# Designing an antibody Fv against KaiA

The target is the circadian clock oscillator protein KaiA from Cyanophyceae.

Target sequence: MRTADRQALLQQLKLDYSHILINYFTPDAPSPEKIDKFINALFCANIPVPQIIEMHMELIDEFSVQLKLEGLSDDTLLDYRLTLIDILAHLCELYRRSVPK

Starting Fv, numbered sequentially along each chain: VH: DVQLQESGPSLVKPSQTLSLTCSVTGDYVHILLWSWIRKFPGNRLEYMGYVTRNGKPNYNPSLKSRISITRDTSKNQYYLDLNSVTTEDTATYYCANPILGYWGQGTLVTVSA VL: DIVLTQSPATLSVTPGNSVSLSCRASQSVESYLHWYQQKSHESPRLLIKAATTRVSGIPSRFSGSGSGTDFTLSINSVETEDFGMYFCQQLYTKHLTFGGGTKLEIK

Co-folded model of the target and the binder:
């Protein structure tokens, strides 16, 4: 995949992840099917785990002041970390299943 | 990139309600908070308030009795209602996220008989 | 409410010279302070975020300094396009407030 095409893919994945992240512990929580679609997109595109973590950290850093001013507690930021852990755990399971015996 | 567009009447009579709409498009608009800010003649800026993603309002105390800010998530639209206006409410009204520096072009609203 | 006091109210400068604009907060806002420029008939433009961080695309002649209660916006070698209003804004509390502004005009 060309570098420009990969950067566009990473930007779209970051946007998709932002929808999952901000809504995960709200009444607008994404469906399991939507989360699975995102996880499969990461897997099929062979996105390295460090890039997924970087994507998460960039989102938190970009919106950190706004989150503070909304009165979001440290518990809410912890909830975002739990969302990341859930994504990585499912992705890890997909990689485990793909390993030849 | 984010784009904001204010719309509504440019002239409102005293004692009426000023009603404006902000239409927002672009990346990450589902995360961003959208505020109403106005600029008076004489170049004074006043933060009016915002509504959170779950509909909780936060208003400037000086306007609290007269202001309502609401949203329609399906349309990415934010609405300002300012009741019982006087000529002192004549200003340019902006929708904005002043934290990240996103501003609409502004709309001048004149309150006069 | 946190009051931001900007000085001077008006600053006249010949292009090529340097200027400093002051913003003083009524209580500590740490580094939660933005600097905005607003030219006639334009929307506000964010110049400096978090007291010192220049926003991407803003010329290097603009710089911010300070923390707590005393903040300075510096413009080195002012250009004719720089005249207009300059506002500081605190984002330390959810009741965001703006300073009264400094008008930068060409001498």

All structures and binding outcomes here are computed, not measured.

## Variant 1

Combining heavy-chain Y28S and L33H with light-chain K94F severely compromises predicted affinity. No reliable pose emerges. Heavy-chain Y28 had covered target L15, S18, L59 and F63, and heavy-chain L33 had gripped target Q66, so lost packing is a plausible cause.

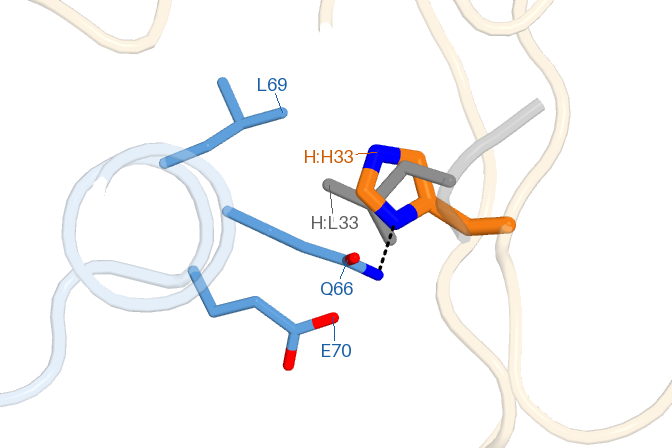
Heavy-chain L33H near target Q66, L69 and E70, with the old side chain gray, the new orange and the target blue. In every panel, a dashed line is a polar contact in that particular model; the description keeps to bonds found in a majority of the models.

## Variant 2

With heavy-chain H30D and L100N plus light-chain L91D, predicted binding improves. Heavy-chain position 30 switches its hydrogen bond from target S18 to H19, while position 100 trades packing against target F63 for a hydrogen bond to the E62 backbone. Light-chain D91 still meets target V65. The new polar pairings may help, and all three changes enter the parent sequence.

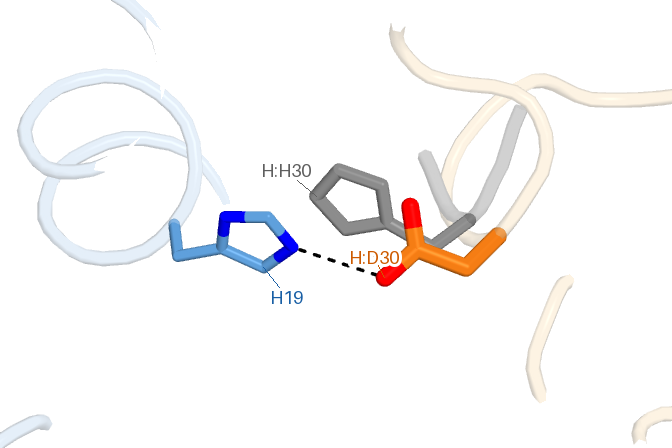
Heavy-chain H30D beside target H19, with the old binder overlaid on the new pose.

## Variant 3

For light-chain Y32F, Y92W and L96I, the result is a predicted loss relative to the parent sequence. Light-chain F32 preserves packing against target V65 and K68, but position 92 loses its backbone hydrogen bond to that lysine, perhaps because tryptophan displaces the loop.

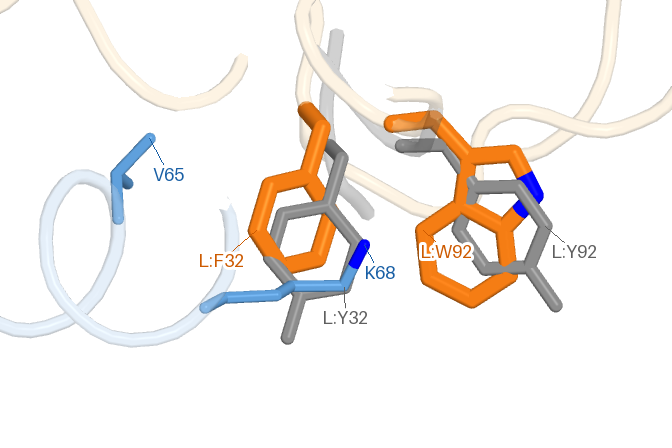
Light-chain Y32F and Y92W beside target V65 and K68.

## Variant 4

The heavy-chain Y28I and Y50I changes weaken predicted affinity. Heavy-chain I28 only grazes target L15, where tyrosine covered a broad patch, and position 50 loses its hydrogen bond to the target L69 backbone. Isoleucine probably lacks the reach for either job.

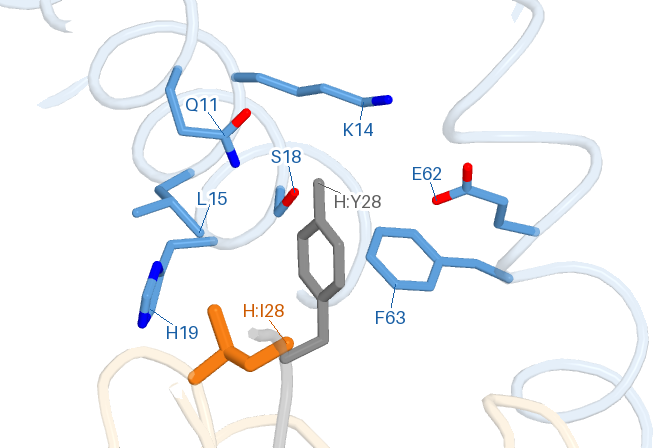
Heavy-chain Y28I near target L15, S18 and F63.

## Variant 5

With heavy-chain N100L plus light-chain S31K and T93N, predicted binding is essentially unaffected, and the parent sequence stays. Leucine still rests against target E62 without asparagine's hydrogen bond, suggesting that bond is dispensable. Both light-chain positions make little or no contact.

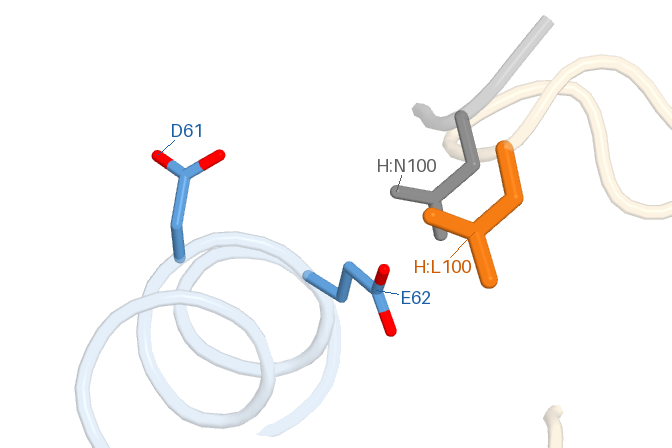
Heavy-chain N100L beside target D61 and E62.

## Variant 6

For heavy-chain D30Y, I31L and R53D, the computed result is a large loss, with no dependable pose. Heavy-chain R53 had formed a salt bridge with target E70, which aspartate would likely repel. The other changes may disturb contacts with target H19, I22 and F63.

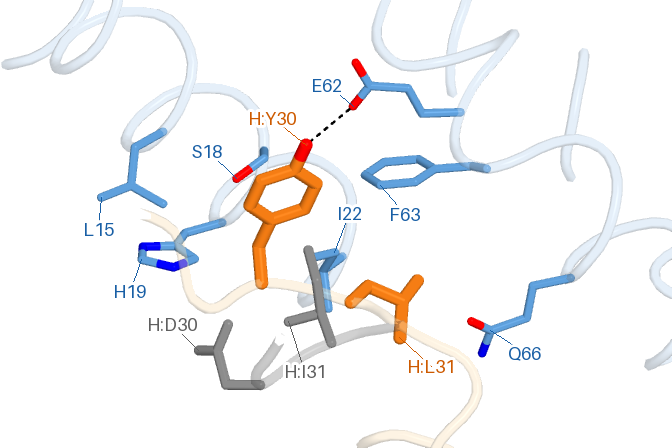
Heavy-chain I31L and D30Y near target H19, I22 and F63.

## Variant 7

Heavy-chain T52R and R53Y with light-chain Y32E sharply reduce predicted affinity. The pose is uncertain, but the changes remove both the arginine paired with target E70 and the ring lying against target V65 and K68. Either could be costly.

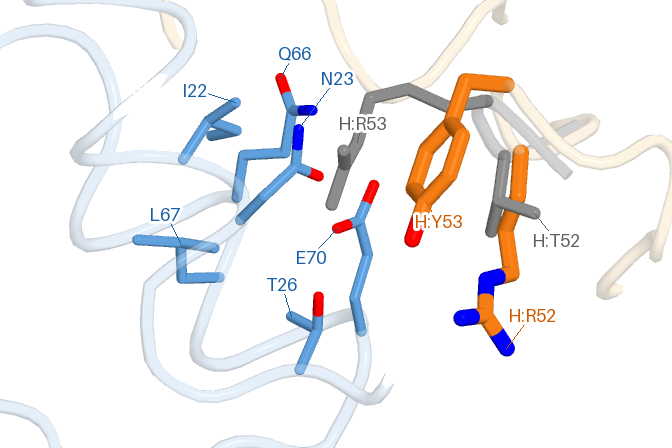
Heavy-chain R53Y and T52R, overlaid on the earlier pose, near target I22, N23 and E70.

## Variant 8

With heavy-chain N54K and light-chain D91L, modelled binding improves. Heavy-chain K54 forms a salt bridge with target D28, where asparagine had no lasting contact. The restored light-chain leucine probably suits nonpolar target V65 better than a carboxylate does. Both changes join the parent sequence, their contributions unseparated.

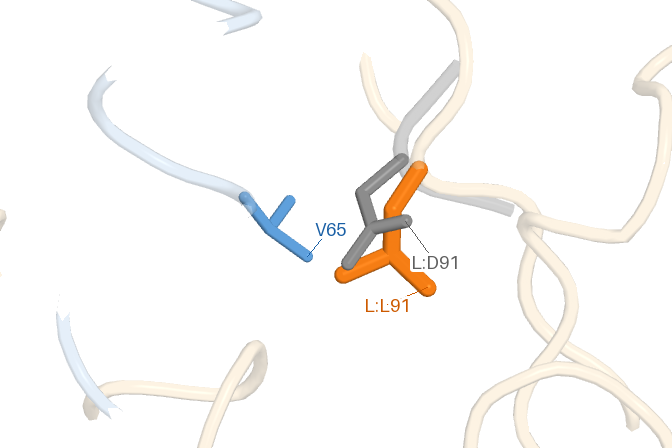
Light-chain D91L beside target V65, with the old binder overlaid on the new pose.

## Variant 9

For heavy-chain G26I, I31P and L32D, the result is a steep predicted loss, and no clear pose forms. Proline lacks a backbone NH and could disrupt the loop's hydrogen bond to target Q66, while aspartate puts negative charge where leucine touched target F63.

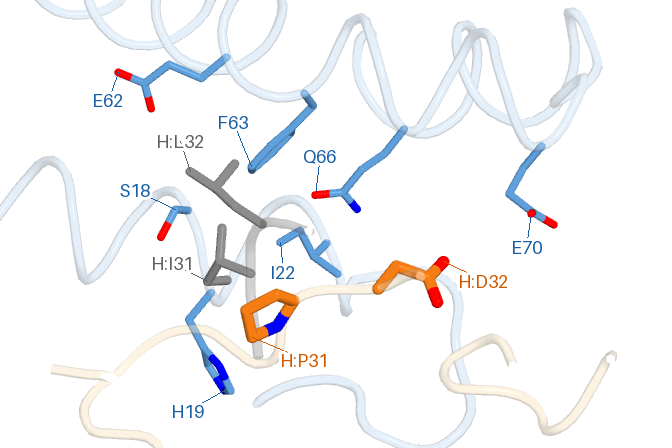
Heavy-chain I31P and L32D near target I22, E62, F63 and Q66.

## Variant 10

Heavy-chain I31N and Y102K with light-chain K94L greatly compromise predicted affinity, leaving the pose unresolved. Heavy-chain I31 had nestled among target S18, H19, I22 and F63, where polar asparagine probably fits poorly. The other changes put contacts with target E62 and L69 at risk.

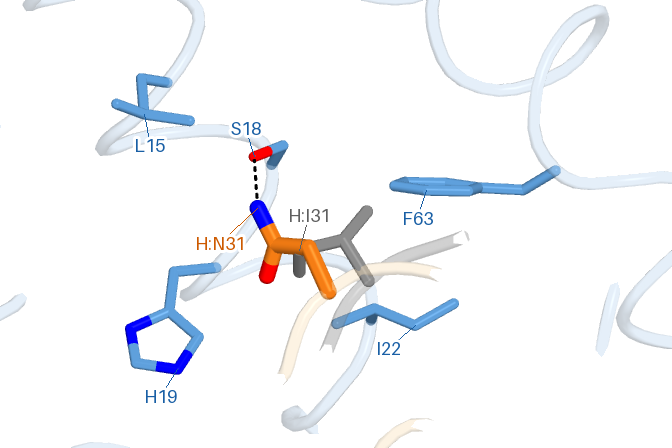
Heavy-chain I31N among target S18, H19, I22 and F63.

## Variant 11

With heavy-chain Y102Q and light-chain Y92F, predicted binding suffers badly. Light-chain F92 keeps its backbone hydrogen bond to target K68 but loses the packing, and heavy-chain Q102 drops tyrosine's hydrogen bond to target E62. The pose shifts, suggesting that one or both tyrosines help position the Fv.

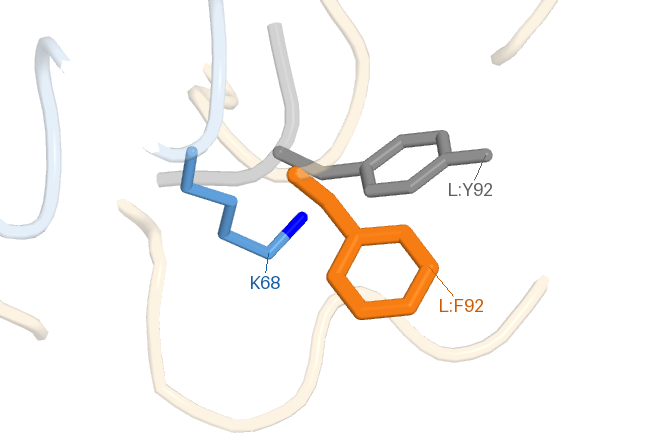
Light-chain Y92F beside target K68.

## Variant 12

For heavy-chain L32K, T52D and K56E, the result is a predicted gain, and all three enter the parent sequence. Heavy-chain K32 keeps contact with target F63 and adds a salt bridge to E62, as suits a hydrocarbon stem with a charged tip. Neither new acid steadily touches KaiA, though heavy-chain R53 regains its bridge to target E70. These charge pairs may explain the gain.

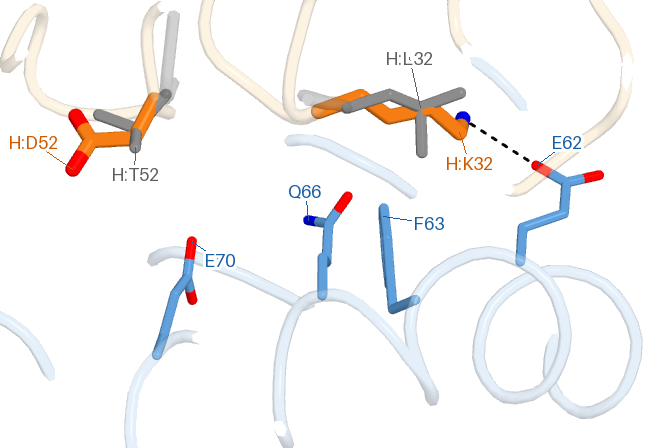
Heavy-chain L32K and T52D near target E62, F63 and E70.

## Variant 13

The light-chain K49L and L91F changes sharply lower predicted affinity. Framework position 49 loses its salt bridge to target D61. Phenylalanine still meets target V65 but may crowd its neighbours, since light-chain Y32 and Y92 both lose packing.

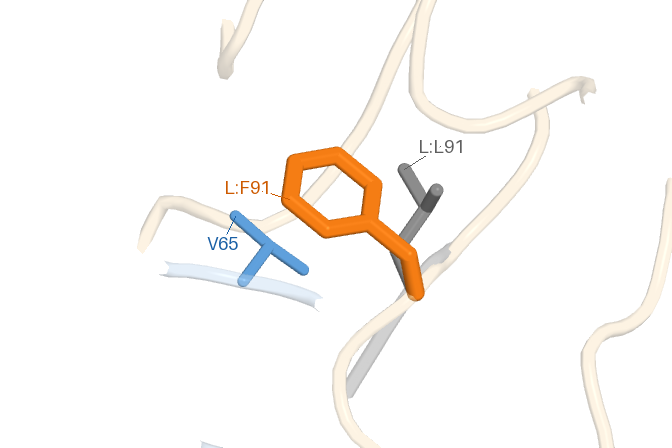
Light-chain L91F beside target V65.

## Variant 14

With heavy-chain D52L and R53Y, modelled binding suffers heavily. Both new side chains lie against target E70, and tyrosine retains contact with target I22, but the salt bridge is gone. Packing seems a poor substitute for charge pairing here.

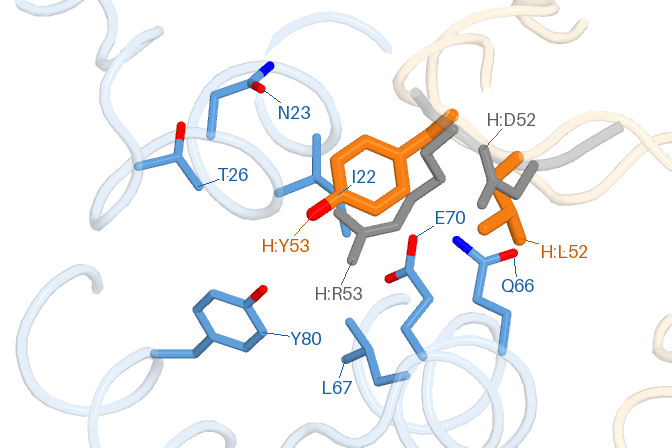
Heavy-chain R53Y and D52L near target I22 and E70.

## Variant 15

For heavy-chain G26S and Y28W plus light-chain Y92L, the prediction is rough parity with the parent sequence, which is retained. Tryptophan hydrogen-bonds to target S18 and spreads over L59, E62 and F63, while light-chain L92 lets go of target K68. These effects may cancel.

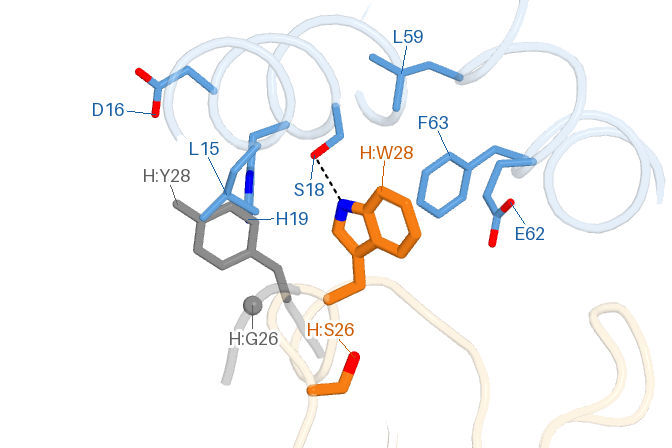
Heavy-chain Y28W and G26S near target L15, S18, L59 and F63.

## What KaiA wants from a binder

The best design is variant 12, predicted to bind far better than the start. It carries heavy-chain H30D, L32K, T52D, N54K, K56E and L100N with the original light chain.

Final sequence: VH: DVQLQESGPSLVKPSQTLSLTCSVTGDYVDIKLWSWIRKFPGNRLEYMGYVDRKGEPNYNPSLKSRISITRDTSKNQYYLDLNSVTTEDTATYYCANPINGYWGQGTLVTVSA VL: DIVLTQSPATLSVTPGNSVSLSCRASQSVESYLHWYQQKSHESPRLLIKAATTRVSGIPSRFSGSGSGTDFTLSINSVETEDFGMYFCQQLYTKHLTFGGGTKLEIK

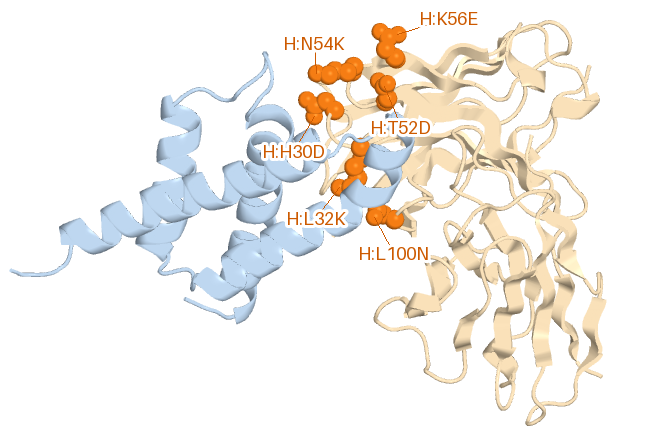
The final complex, with KaiA pale blue, the Fv pale orange and side chains that differ from the start as orange spheres.

Because changes always came in groups, preferences at single positions are inferences. The predictions favor a heavy-chain loop covering the helical target surface around L15, H19, I22 and F63, with a large aromatic at 28, aspartate at 30 and isoleucine at 31. The backbone at heavy-chain 31 and 33 holds target Q66.

They also favor positive charges facing the target's acids: heavy-chain K32 for E62, heavy-chain R53 for E70 and light-chain K49 for D61. Light-chain Y32, L91 and Y92 suit the patch at target V65 and K68.

The predictions argue against removing those salt bridges, shrinking heavy-chain Y28, replacing heavy-chain I31 or Y102, or enlarging light-chain L91.